# Mutating a nanobody against a Lachnospiraceae bacteriocin

An asparagine on a loop of the target, a bacteriocin from a Lachnospiraceae bacterium, sits where CDR1, CDR2, CDR3 and the framework of the starting nanobody meet. All structures and binding effects described here are computed rather than measured, and may be mistaken.

Target sequence: MSEEKKVLNNEELASANGGYGEGSGFYMTVGNCNGSYLALRPQPLWDQYNEIARLYPGYQVFTYGAMQNGTGLNGTPCTYRYVNFNGIWGWANASFLY

Starting nanobody: QVQLVESGGGLVQAGASLRLSCAASGSGLSLSTGSLGWYRQAPGKQRELVAAISSIRDDTNYADSVKGRFTISRDRAKNMVYLQMNSLKPEDTAVYYCNFNIEGGDPTSQSWGQGTQVTVSS

Numbering runs sequentially along each chain and follows no antibody scheme. The asparagine, target N74, forms hydrogen bonds with binder S35, Y39 and N99, while binder E103 makes a salt bridge with target R41. Each step mutates the template, meaning the best design so far, and is judged against it.

## Step 1: T60S

Binder T60, in CDR2, only grazes target T76 and P77. For the T60S variant, we would expect weaker binding than the template's, so threonine stays. Serine keeps just the faint contact with P77. Such marginal contacts hardly explain the loss, though the missing methyl group may help support CDR2.

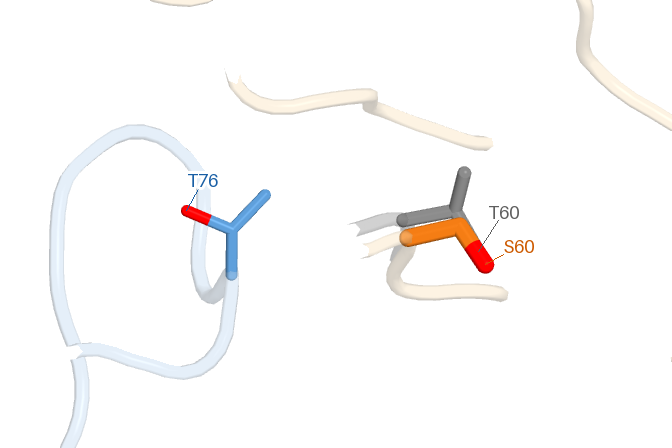
T60S near target T76, with the old side chain in gray, the new one in orange and the target in blue. These views use one predicted model apiece and draw its polar contacts as dashes; the text follows the consensus of the predictions, so the two can differ.

## Step 2: G105N

In CDR3, the backbone of G105 hydrogen-bonds to target Y37 and E51. G105N likely disfavors complex formation and is set aside. Asparagine keeps those bonds, lies against target W46, Q48 and E51, and adds hydrogen bonds to E51 and the D47 backbone. Elsewhere, the binder's E103 backbone gains a bond to target S36, but binder N99 loses its bond to target N74. The local gains may come at the expense of the wider fit.

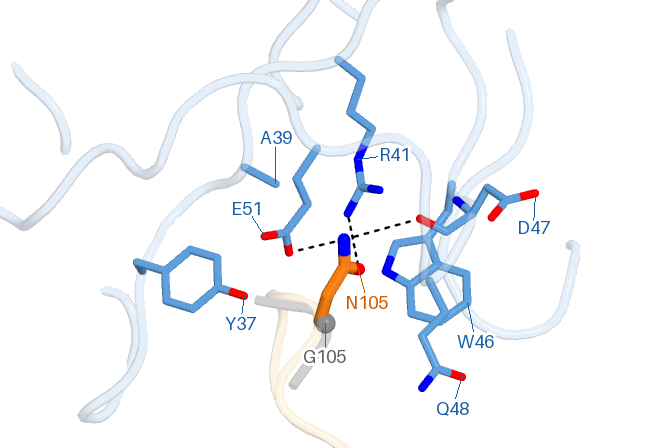
G105N among target Y37, W46, D47, Q48 and E51.

## Step 3: I53W

I53, in CDR2, brushes target T76. In the I53W mutant, target binding is predicted to be preserved, and the template is unchanged. The nanobody adopts a different pose, with the W53 backbone hydrogen-bonded to target R54. This arrangement apparently offers no net advantage.

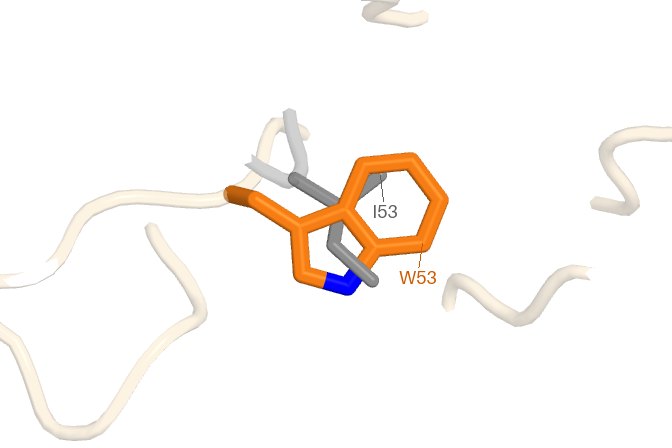
I53W, with the two binders overlaid.

## Step 4: G34F

Binder G34, in CDR1, lies just within reach of target L73. With G34F, predicted binding suffers severely, and glycine stays. No reliable pose emerges. An aromatic ring probably cannot fit here, next to the binder's S35 and its contact with target N74.

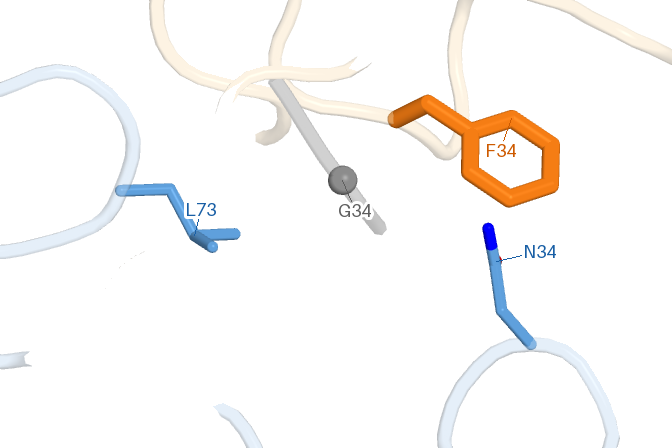
G34F laid onto the template's pose, near target N34 and L73.

## Step 5: I53P and N99Y

I53 lightly touches target T76, and N99, in CDR3, hydrogen-bonds to target N74. If I53P and N99Y are introduced, binding is expected to weaken greatly, so neither is kept. The variant cannot be placed with confidence. Proline may distort CDR2 and tyrosine may crowd N74, but their effects cannot be separated.

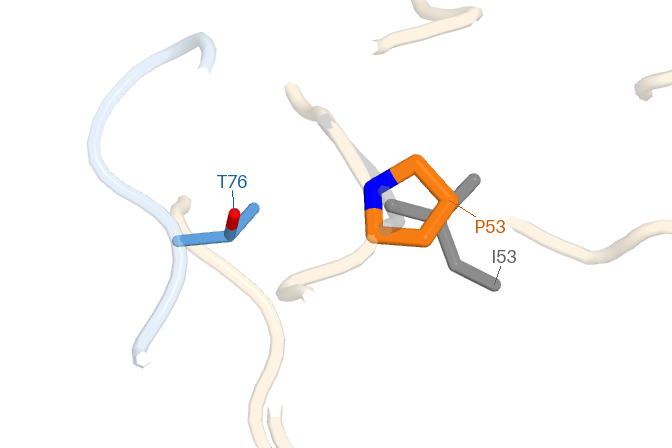
I53P laid onto the template's pose, near target T76.

## Step 6: T60L

T60 sits at the fringe of the interface, by target T76 and P77. For the T60L variant, we would expect binding on par with the template's, and threonine remains. Leucine grazes only P77, as serine does, so contacts do not distinguish the two. Some nonpolar bulk, which threonine and leucine both supply, may be what matters.

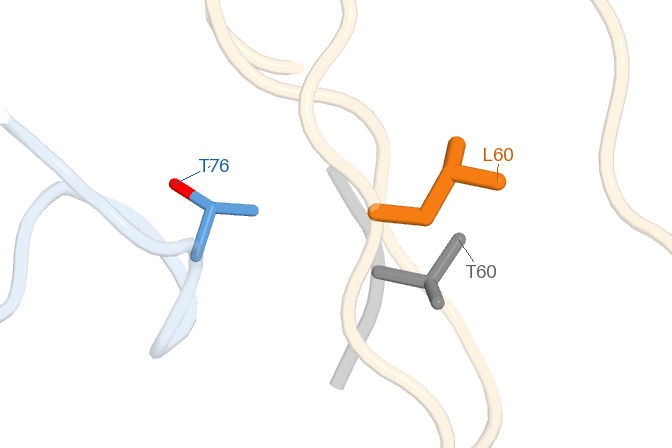
T60L near target T76.

## Step 7: I102G

I102, in CDR3, rests against target N34. I102G likely disfavors complex formation strongly and is dropped. The modelled complex has no dependable arrangement. Glycine removes the packing surface and frees the backbone, either of which could unsettle CDR3.

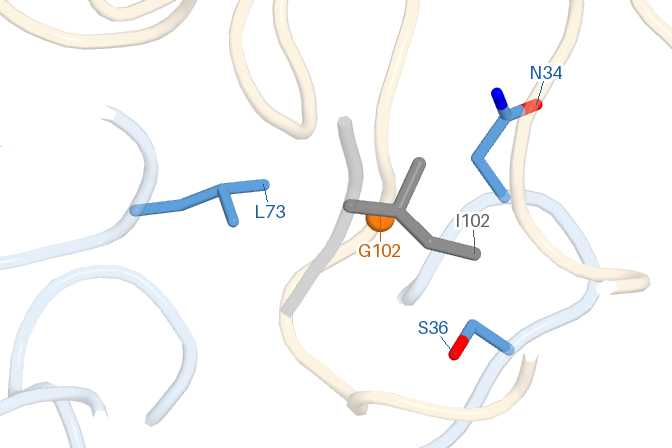
I102G with target N34, S36 and L73.

## Step 8: N61R and N101A

N61, in CDR2, hydrogen-bonds to the backbone of target N74 and lies against G75 and T76. N101, in CDR3, contacts target W46 and L73. In the double mutant, predicted binding is greatly diminished, and the template stands. No trustworthy pose is available to show why. Arginine may be too long for its site, or alanine too small for its own.

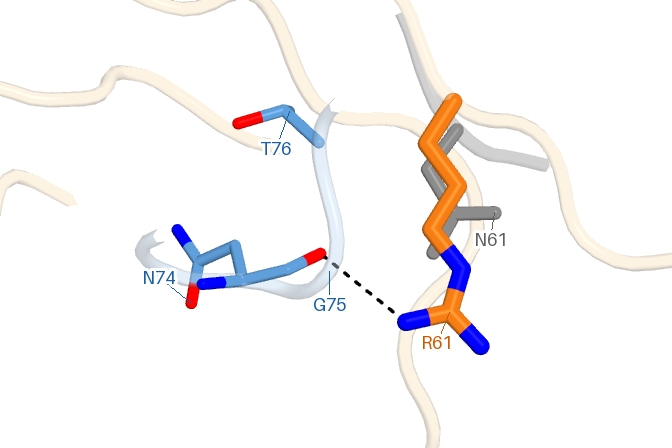
N61R beside target N74, G75 and T76.

## Step 9: N61D

This mutation alters only N61, which lies along target N74 to T76. With N61D, predicted binding suffers badly, so asparagine stays. The variant finds no convincing placement. Aspartate has nearly the same shape, but it is charged and lacks the amide's hydrogen-bond donor. This suggests that the target backbone needs a neutral donor here.

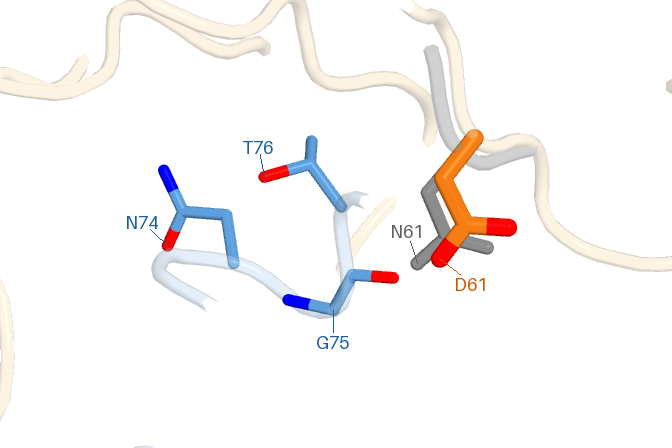
N61D laid onto the template's pose, beside target N74, G75 and T76.

## Step 10: I56Y and N101V

I56, in CDR2, leans on target S95 and F96, while N101 touches target W46 and L73. If I56Y and N101V are introduced, binding is predicted to improve, and the double mutant becomes the template. Y56 retains the contacts with S95 and F96 and adds a hydrogen bond to target N93. V101 stays against W46 but gives up L73. Tyrosine plausibly combines ring packing with polar reach, and valine offers the tryptophan a nonpolar surface, but neither mutation can be credited alone.

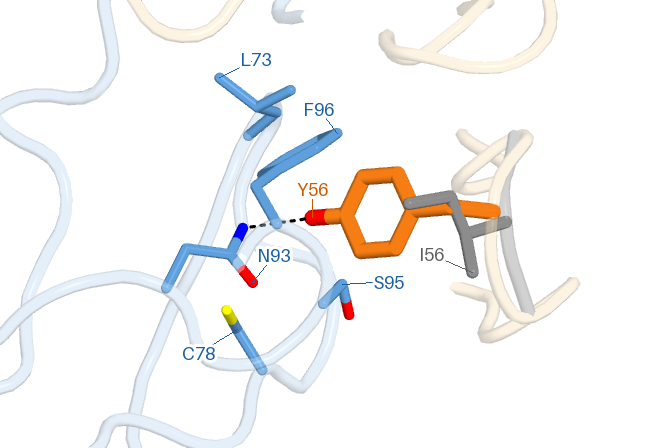
I56Y with target N93, S95 and F96.

## Step 11: I102V

Binder I102 lies against target N34. For the I102V variant, we would expect binding to match the template's, and isoleucine is retained. Valine makes the same contact. Taken with the glycine result, this suggests that a branched side chain is useful but isoleucine's extra carbon is dispensable.

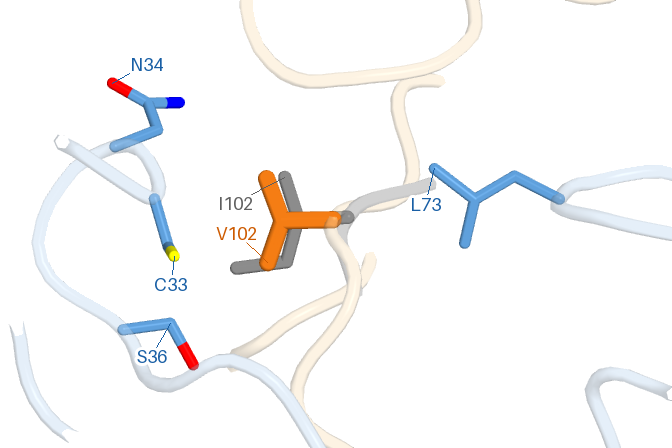
I102V with target C33, N34, S36 and L73.

## Step 12: V101Y

V101 sits against target W46. V101Y likely disfavors complex formation by a wide margin, so valine stays. No credible pose results. Asparagine and valine both fit this position, so the much larger tyrosine probably overfills the space between W46 and the target's N74 loop.

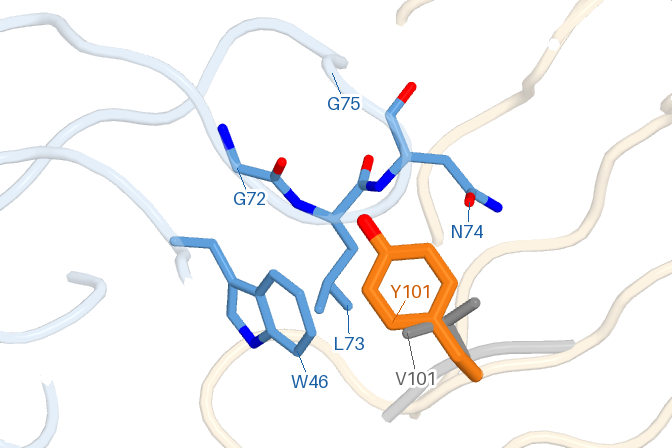
V101Y laid onto the template's pose, among target W46, L73 and N74.

## Step 13: D106F

D106, in CDR3, makes only glancing contact with target S36 and Y37. In the D106F mutant, predicted binding is enhanced, and the mutation joins the template. F106 packs against target Q48 and Y49, and its backbone hydrogen-bonds to Y37. The ring probably covers surface that the short, charged aspartate leaves unused.

Other contacts adjust too. Binder T33 gains a hydrogen bond to target N34, the I102 backbone gains one to target W46, and E103 reaches target C33, while the G105 backbone loses its bond to target E51.

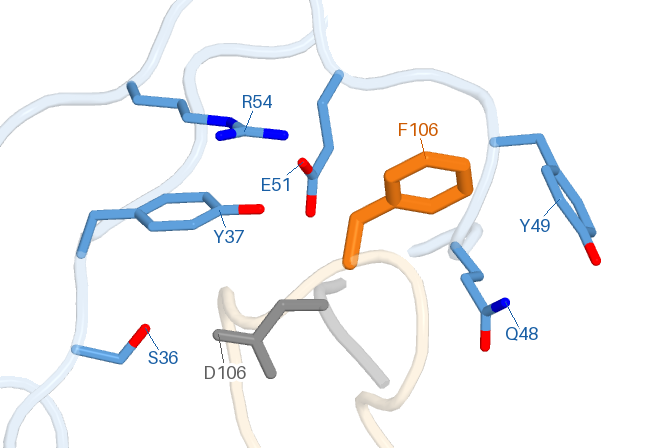
D106F with target S36, Y37, Q48 and Y49.

## Step 14: G105M and P107A

These CDR3 residues hydrogen-bond through their backbones, G105 to target Y37 and P107 to target Q48. With G105M and P107A, predicted binding suffers heavily, and both are discarded. The nanobody's position becomes uncertain. Glycine permits unusual backbone angles and proline restricts them, so either replacement could reshape the loop.

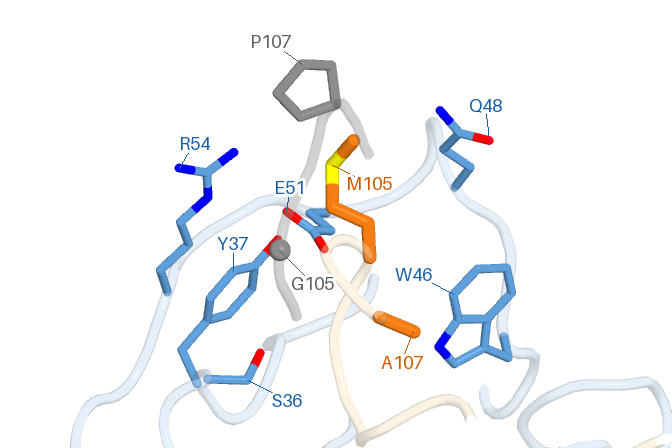
G105M and P107A near target Y37, W46, Q48 and E51.

## Step 15: D59Y and N61T

In CDR2, D59 rests on target P77, and N61 now hydrogen-bonds to the backbone of both target N74 and G75. If D59Y and N61T are introduced, binding is expected to weaken sharply, so the template holds. No reliable complex is modelled. Threonine may be too short to replace the amide, although tyrosine could also be responsible.

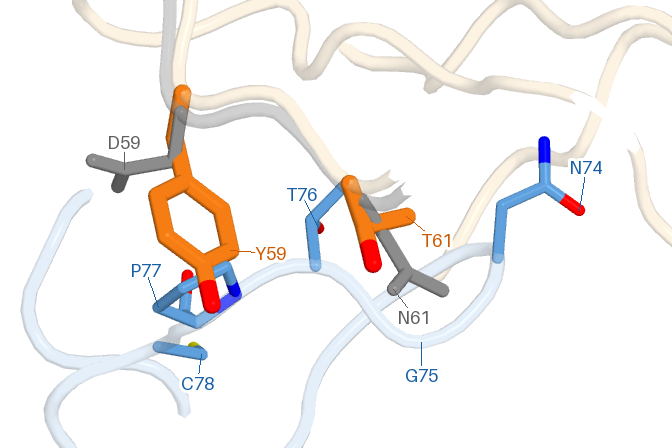
D59Y and N61T laid onto the template's pose, along target N74 to C78.

## Step 16: V101Y and E103D

V101 contacts target W46 and N74. Besides its salt bridge with target R41, E103 in CDR3 hydrogen-bonds to target N93, packs against C33, L38 and F96, and bonds through its backbone to R41 and W46. For this variant, we would expect far weaker binding, and it is not kept. Its pose is unresolved. Aspartate may shorten the reach to R41, but V101Y alone is already predicted to be very damaging, so the cost of E103D is unknown.

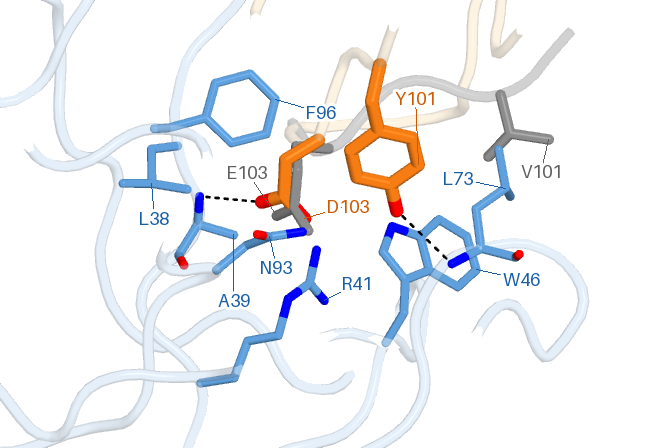
V101Y and E103D with target L38, R41, W46, N93 and F96.

## Step 17: D59F and N61L

D59 touches target P77, while N61 bonds to the target backbone at N74 and G75. Together, D59F and N61L likely disfavor complex formation greatly, and neither is adopted. No pose can be trusted. Leucine's side chain cannot hydrogen-bond, which fits the proposed need for a donor, though phenylalanine's share is not isolated.

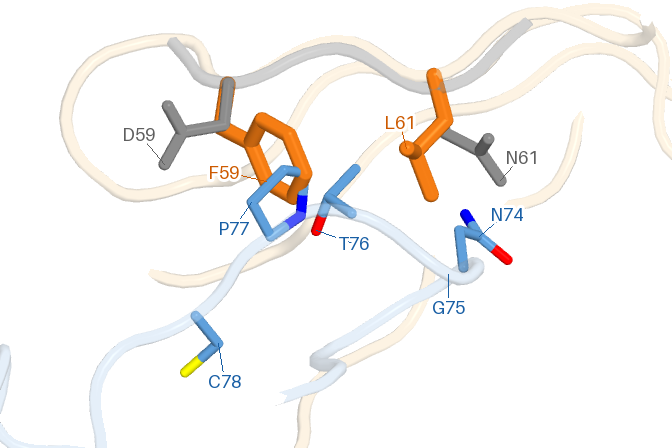
D59F and N61L laid onto the template's pose, along target N74 to C78.

## Step 18: G104L

G104, in CDR3, pairs backbone to backbone with target Y37. In the G104L mutant, predicted binding is diminished, so glycine remains. The pose shifts, and leucine contacts target C33, Y37, L38 and F96 while its backbone bonds to R41 and W46, much as E103 does in the template.

Binder L29 and A52 gain contacts with target N34 and T76 respectively, and binder Y39 bonds to the target's N74 backbone. However, binder T33 loses its packing against target C33 and its hydrogen bonds to N34. Making room for leucine seems to cost more than it returns.

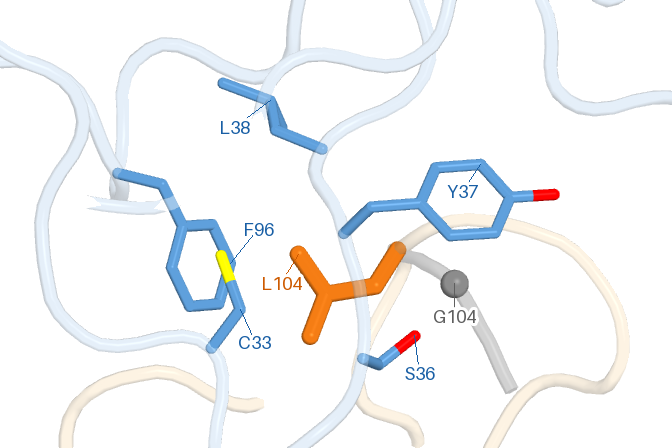
G104L with the two binders overlaid, near target C33, Y37, L38 and F96.

## Step 19: I53Y and E103Y

I53 skims target T76, while E103 pairs with target R41 and contacts the surrounding residues. If I53Y and E103Y are introduced, binding is predicted to weaken drastically, and the template is retained. The variant has no well-defined pose. Since position 53 tolerates tryptophan in an earlier template, replacing the glutamate is the more plausible cause, but this pair cannot establish it.

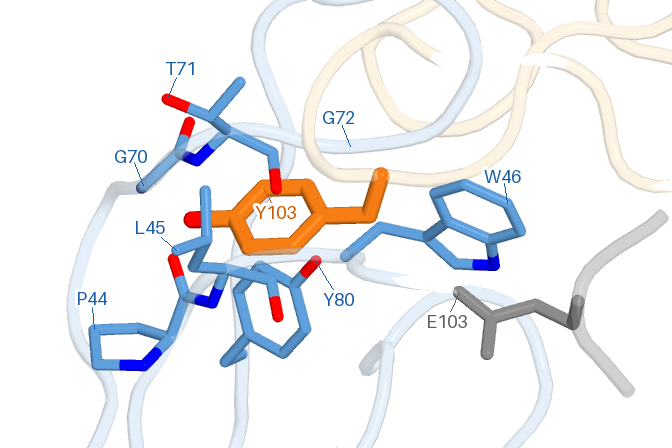
E103Y with target P44, L45, W46 and Y80.

## The resulting design

The best design overall carries I56Y, N101V and D106F. It is predicted to bind better than the starting nanobody, with moderate confidence in the modelled interface.

Final sequence: QVQLVESGGGLVQAGASLRLSCAASGSGLSLSTGSLGWYRQAPGKQRELVAAISSYRDDTNYADSVKGRFTISRDRAKNMVYLQMNSLKPEDTAVYYCNFVIEGGFPTSQSWGQGTQVTVSS

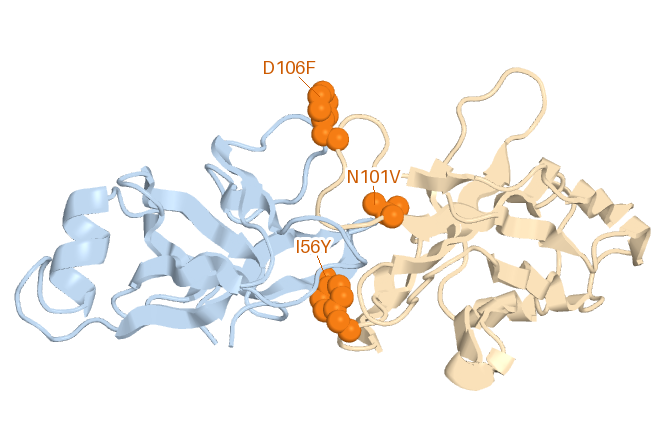
The whole final complex, with the target in pale blue, the binder in pale orange and the mutated side chains as orange spheres.

## What this target wants from a binder

The predictions favor polar partners around target N74: binder S35, Y39, N99 and especially N61, where even the similarly shaped aspartate is poorly tolerated. In CDR3, they favor keeping E103 paired with target R41, although this glutamate is never mutated alone. Glycines at 104 and 105 suit the backbone contacts with target Y37, and a branched isoleucine or valine at 102 suits target N34.

Aromatic rings are favored at particular sites. The clearest is binder position 106, where phenylalanine meets target Q48 and Y49. Tyrosine at 56, against target N93, S95 and F96, is favored jointly with a compact valine at 101, against target W46.

The predictions argue against large rings at binder positions 34 and 101, bulkier residues at 104 and 105, and trimming 102 to glycine or 60 to serine. Added local contacts are no guarantee of better predicted binding when they disturb the fit elsewhere.